# Tuning a minibinder against a bacterial DUF3630 family protein

The target is a DUF3630 family protein from bacteria.

Target sequence: MISLDFLHGKITYDEFSSLQNLSAEHQLQNLKEDMLQVEYPSGFLLDVGWYPSFDIEGCFQVKIIKDFDWDSPTLSLTSKSIESICSLLDLAQNKINEELKKQNNR

Starting binder sequence: DMPDRLRALLRRVRGLRRRVQRASYGGKPWDPEFDREARALKREIRAKRREVADDPNLEVQALIDDIEASYERLEAAMEAHIAKLRAA

The predicted pose of the binder on its target:
């Protein structure tokens, strides 16, 4: 199990936390697009998936989506490892928080 | 080939879900095209399940399973949009 307690948004979909801390080849059948979605205020969405699904040559993608505009992600990062992707999730959350502070401080 | 065709179907199911969610977030009225597209997708998914029922390729089986799970997520998004509109 992977802890997502560091995420402050509302988790609306989660097939990511059940992944084992194993290499991709040992859990490839669980690596697919659309694995984690976390909602934040002001229409920010944090999304994680493995692209292409079930493909050993794929990678995790972390995206920040604003107002459900999937064509123009605010942020898009990739990683092959679960450990690195958790660090990228924390980074993405910090960027969302920075954007929320800007909206409040004008 | 079959995995590629299944990936294309999966993208269509996810695409419709994303359109429904965007409409819901934007406060748009219900679009009757959502019903027509969802029904067409359901018919295609049922046909594809039958077509690949005996396919020994594990990737094919994982893909068709994921398409069906994604369709359930689409149905949930449609229900949520309708519920939001009724509460307004």

All structures and binding changes here are computational predictions, and none has been confirmed by measurement.

## The arginines around target Asp34

Consider p.Arg73Val, in binder helix 3. Relative to the starting design, which is the running best for now, predicted affinity is sharply lowered. Arg73 rests against target Tyr13 and hydrogen bonds to target Gln37 and the Asp34 backbone. Valine's short side chain cannot make those bonds, and the model finds no reliable binding arrangement.

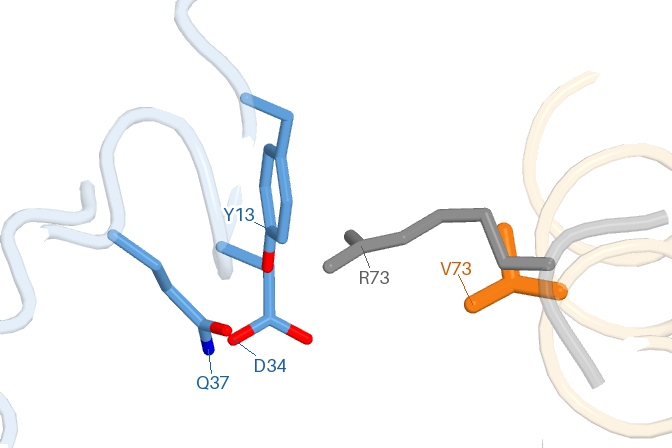
The p.Arg73Val site, with the old side chain in gray, the new one in orange, and target Tyr13, Asp34 and Gln37 in blue. Only one of the repeated predictions is pictured each time, with dashes for its possible hydrogen bonds; the description keeps to bonds found in a majority of the models.

In helix 1, p.Arg18Pro is predicted to make the design bind far worse. Arg18 forms a salt bridge with target Asp34 and lies against target Trp70. With proline, the binder cannot be placed confidently. Proline removes the charge and may also distort the helix.

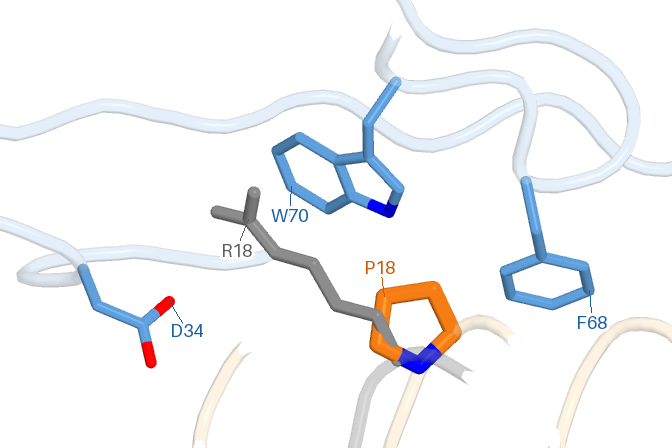
Binder p.Arg18Pro beside target Asp34, Phe68 and Trp70.

According to the model, p.Arg73Thr likely diminishes binding greatly. Threonine can hydrogen bond, yet no convincing complex emerges. Taken with valine, this suggests that the site around target Tyr13, Asp34 and Gln37 calls for arginine's reach or charge.

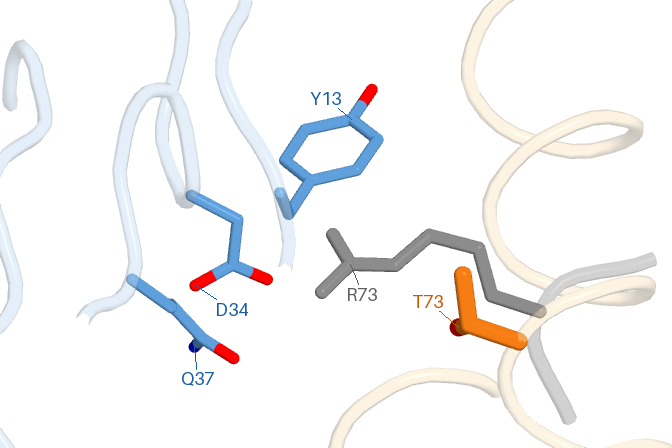
Binder p.Arg73Thr with target Tyr13, Asp34 and Gln37.

## Binder helix 2 and the target's Ser53–Phe54 loop

Engineered into the running best, the p.Phe34Tyr mutation roughly preserves predicted binding. Neither ring at this helix 2 position keeps steady contact with the target, so the added hydroxyl has no obvious partner there. Phe34 stays.

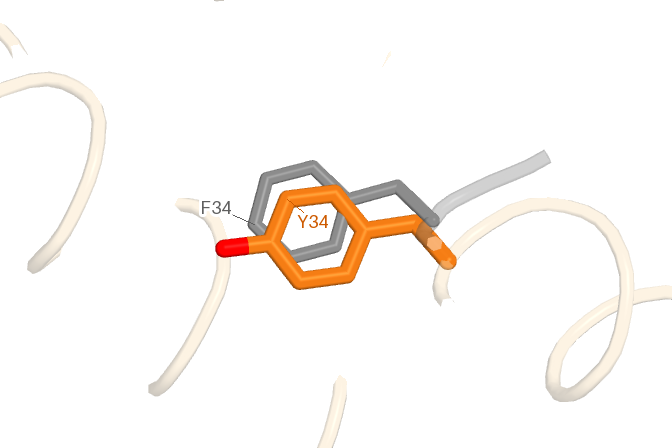
Binder p.Phe34Tyr, with no target residue near enough to draw.

The p.Ala62Leu mutation leaves the binder's predicted hold on the target tighter. In helix 3, Ala62 touches only target Phe54, whereas leucine also reaches target Gln29. The larger side chain probably buries more surface, and Leu62 joins the running best.

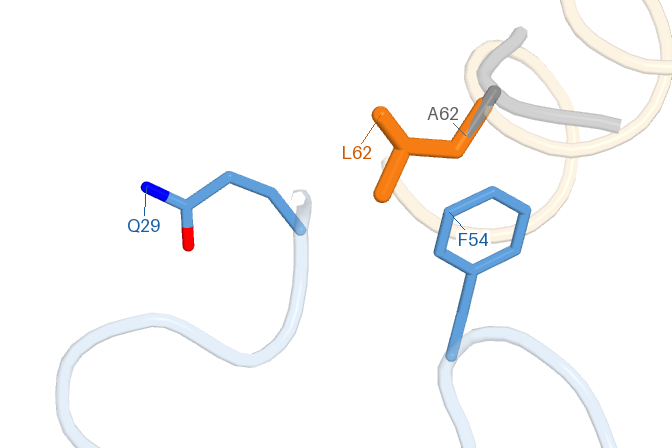
Binder p.Ala62Leu with target Gln29 and Phe54.

Variant p.Leu10Thr is predicted to enhance affinity. Leu10, in helix 1, only grazes target Ser53, and threonine makes no lasting contact, so the contacts do not explain the gain. Thr10 is carried forward.

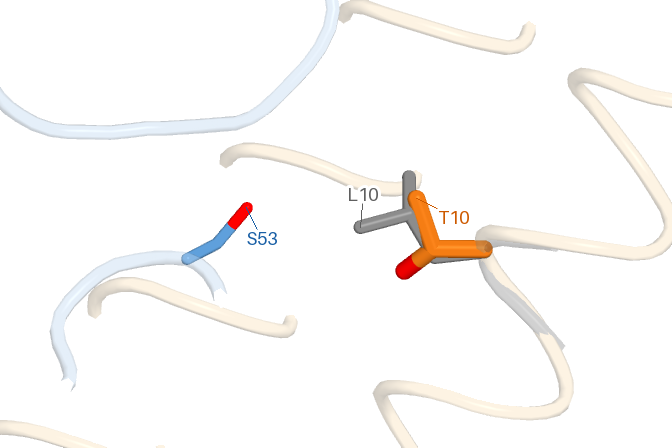
Binder p.Leu10Thr near target Ser53.

Consider p.Leu63Asn, in helix 3. Relative to the running best, computed affinity is raised. Both side chains sit against target Phe54. Elsewhere, binder Arg14 loses its salt bridge to target Asp34, binder Arg22 lets go of target Asp69, and binder Glu59 comes near the like-charged target Asp55. None of this readily explains the improvement, but Asn63 joins Thr10 and Leu62 in the running best.

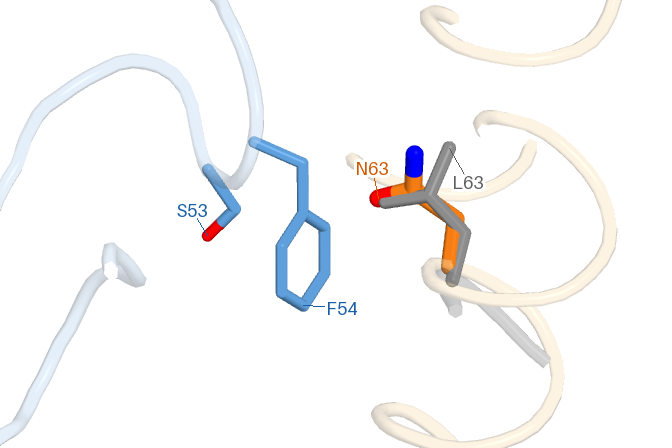
Binder p.Leu63Asn beside target Ser53 and Phe54.

The prediction for p.Arg7Phe is that it makes the design bind worse. Arg7, in helix 1, leans on target Pro52 and hydrogen bonds to the target's Ser53 backbone. Phenylalanine keeps neither contact, which probably frees this end of the helix. Target Asp34 also gains a salt bridge from binder Arg14 while losing the one from binder Arg73.

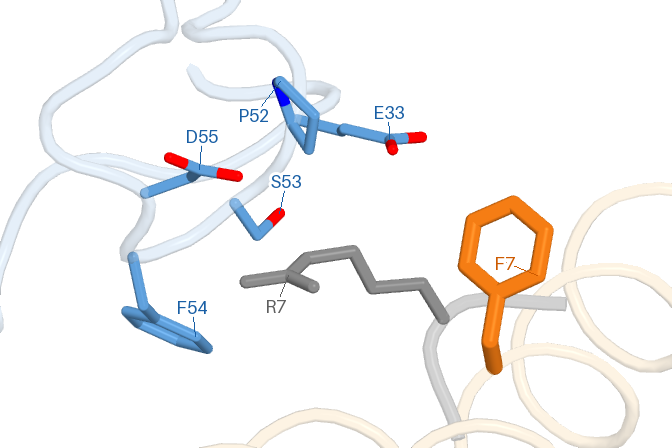
Binder p.Arg7Phe with target Glu33, Pro52, Ser53, Phe54 and Asp55.

## The charged target loop from Lys32 to Asp34

From what the model says, p.Arg14Tyr likely diminishes binding. Arg14, in helix 1, lies across target Glu33 and Asp34 and pairs with Glu33's charge. Tyrosine keeps the packing but trades the salt bridge for a hydrogen bond to the Glu33 backbone. Target Asp34 also loses its salt bridge with binder Arg18 and its backbone hydrogen bond with binder Arg73. A neutral ring seems a poor substitute beside this acidic pair.

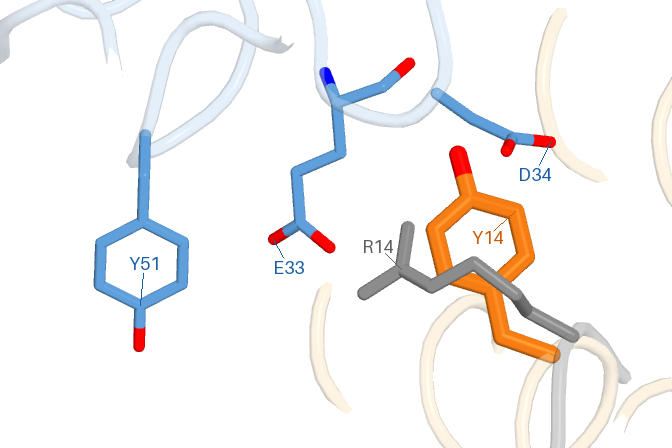
Binder p.Arg14Tyr with target Glu33, Asp34 and Tyr51.

Built into the running best, p.Arg11Tyr greatly loosens modelled binding. Arg11, a helical turn from Arg14, forms a salt bridge with target Glu33, which tyrosine merely brushes. Binder Arg7 also loses its hydrogen bond to target Ser53, and binder Arg73 its salt bridge to target Asp34. These wider losses may explain the size of the drop.

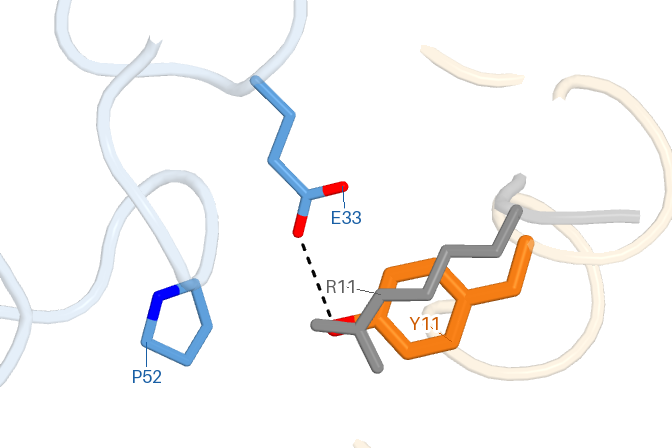
Binder p.Arg11Tyr near target Glu33 and Pro52.

The p.Arg18Asp mutation leaves the predicted hold far looser. Aspartate still touches target Trp70, but its negative charge cannot pair with target Asp34, and binder Arg73 loses its hydrogen bond to that residue's backbone. Binder Arg14 picks up bonds to target Glu33 and Asp34, apparently without making up for the reversed charge.

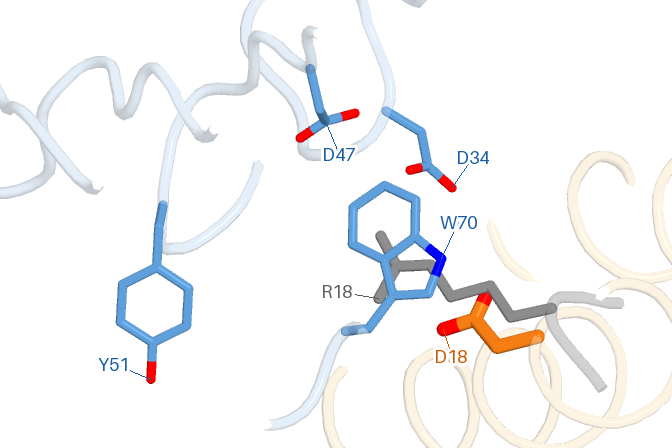
Binder p.Arg18Asp with target Asp34, Asp47, Tyr51 and Trp70.

Variant p.Asp66Tyr is computed to lower affinity. Asp66, in helix 3, forms a salt bridge with target Lys32 and rests on target Phe54. Tyrosine touches both and adds a hydrogen bond to the target's Glu33 backbone. The charge pair appears to be worth more than these new contacts.

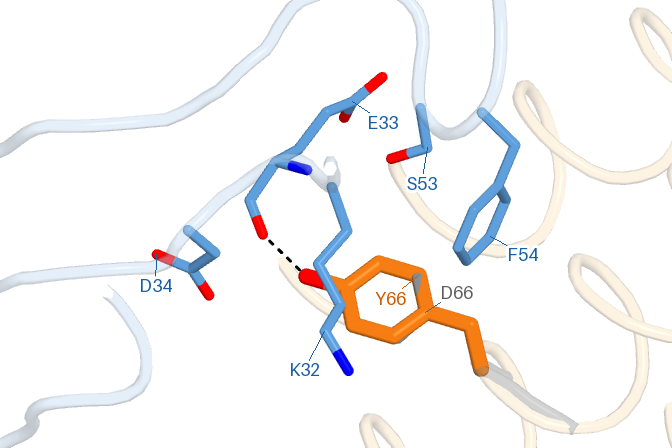
Binder p.Asp66Tyr with target Lys32, Glu33 and Phe54.

## Around the target's Phe68, Phe54 and Trp70 rings

Consider p.Tyr25Arg, in helix 1. Predicted affinity is neither clearly raised nor lowered. Tyr25 lies against target Gly43, Asp67 and Phe68 and hydrogen bonds to Asp67. Arginine retains only the Phe68 contact, so the others may contribute little. The running best keeps Tyr25.

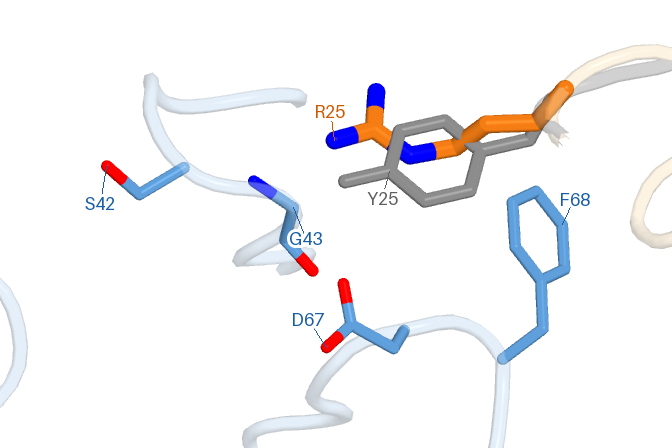
Binder p.Tyr25Arg with target Ser42, Gly43, Asp67 and Phe68.

In the model, p.Leu62Ile makes the design bind worse. Both isomers touch target Gln29 and Phe54, although binder Arg7 slips off target Pro52 and binder Glu59 moves away from target Asp55. Since alanine also trails leucine, both size and shape may matter: isoleucine branches nearer the backbone and could fit less snugly.

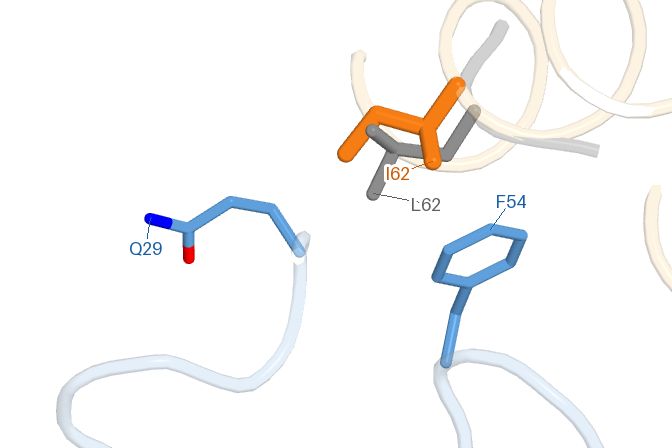
Binder p.Leu62Ile beside target Gln29 and Phe54.

The model indicates that p.Arg18Leu likely weakens binding severely. Leucine suits a helix and could in principle cover target Trp70, but it cannot form a salt bridge with target Asp34. No dependable complex is predicted, which suggests that hydrophobic bulk is not enough here.

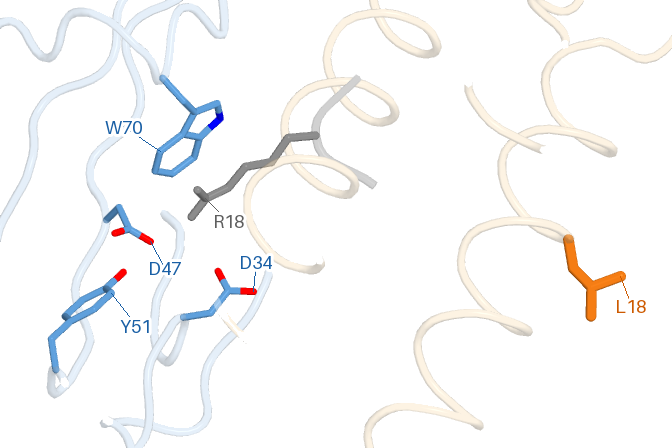
Binder p.Arg18Leu, laid onto the earlier design's pose, with target Asp34, Asp47, Tyr51 and Trp70.

Introduced into the running best, p.Arg18Val also loosens predicted binding drastically, leaving the binder's placement uncertain. Proline, aspartate, leucine and valine all lack a long, positively charged side chain to offer target Asp34, the simplest explanation for their shared result.

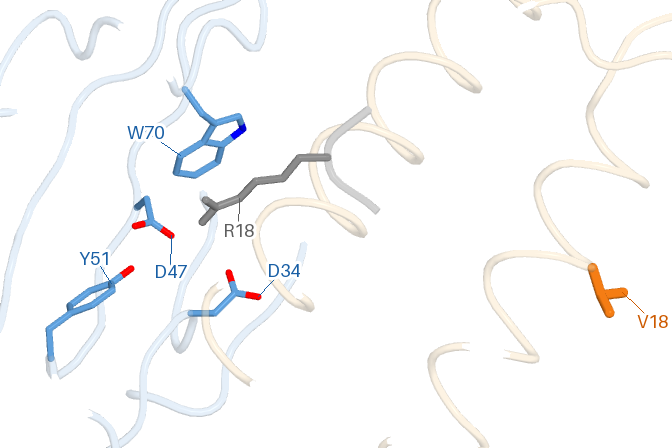
Binder p.Arg18Val, overlaid on the earlier design's pose, with target Asp34, Asp47, Tyr51 and Trp70.

## Near the target's acidic Asp55, Asp69 and Glu33

The p.Glu59Met mutation leaves the computed hold far looser than in the running best. Glu59, in helix 3, sits near target Asp55, so removing its charge might be expected to ease repulsion. Instead, the model no longer settles on a bound arrangement. The contacts do not account for this.

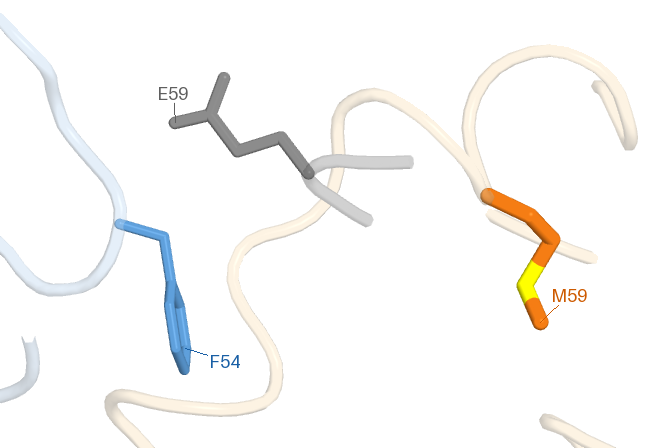
Binder p.Glu59Met, placed on the earlier design's pose, near target Phe54.

Variant p.Arg22Ile is predicted to roughly preserve affinity. Either side chain at this helix 1 position rests on target Phe68, so a nonpolar surface may suffice. Binder Arg14, Gln21 and Tyr25 lose some packing at little apparent cost. Arg22 stays.

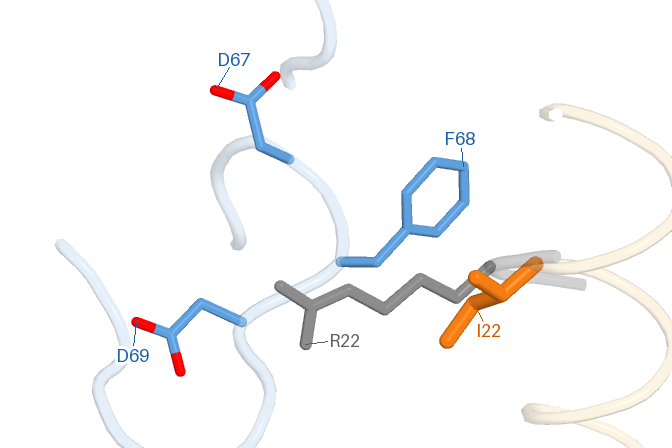
Binder p.Arg22Ile with target Asp67, Phe68 and Asp69.

Consider p.Arg11Glu. Relative to the running best, predicted affinity is lowered. The salt bridge to target Glu33 gives way to neighbouring negative charges, and binder Arg73 loses its salt bridge to target Asp34. Binder Arg22 regains its pairing with target Asp69, which might be why glutamate costs less than tyrosine does. Both results point to a need for positive charge here.

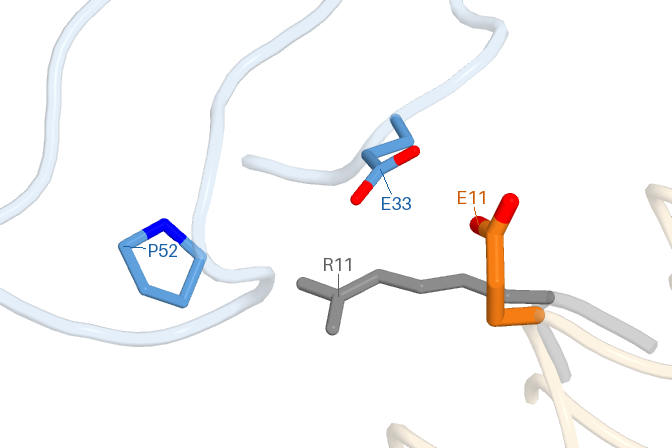
Binder p.Arg11Glu near target Glu33 and Pro52.

## The whole interface

The best design overall is p.Leu10Thr/p.Ala62Leu/p.Leu63Asn, which is predicted to bind far better than the start and has a confidently modelled interface.

Its sequence: DMPDRLRALTRRVRGLRRRVQRASYGGKPWDPEFDREARALKREIRAKRREVADDPNLEVQLNIDDIEASYERLEAAMEAHIAKLRAA

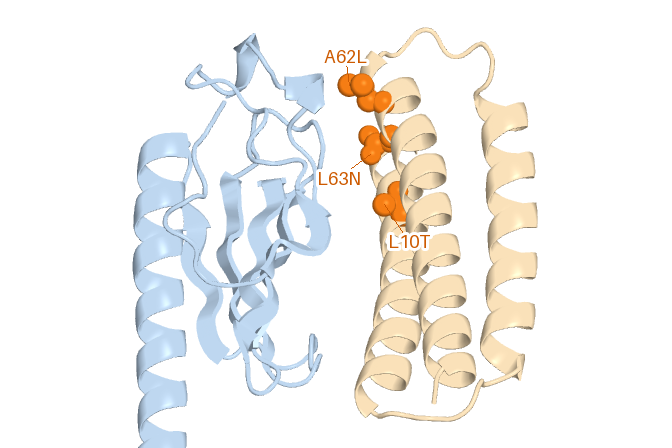
The whole complex, with the target in pale blue, the binder in pale orange, and binder side chains Thr10, Leu62 and Asn63 as orange spheres.

The predictions favor a binder that surrounds target Glu33 and Asp34 with long, positive side chains. Binder Arg18 and Arg73 tolerate none of the replacements tried, and Arg11 and Arg14 also matter. Binder Arg7 is preferred at the target's Ser53 backbone, as is a negative Asp66 opposite target Lys32.

Near target Ser53 and Phe54, the model favors leucine over alanine or isoleucine at binder position 62. It also prefers polar Thr10, Asn63 and Glu59, for reasons the contacts leave open. Binder positions 22 and 25, against target Phe68, are more forgiving, as is position 34, away from the interface.

The predictions argue against shortening the key arginines, placing negative charge opposite target Glu33 or Asp34, and trading a salt bridge for an aromatic ring, even one that adds contacts.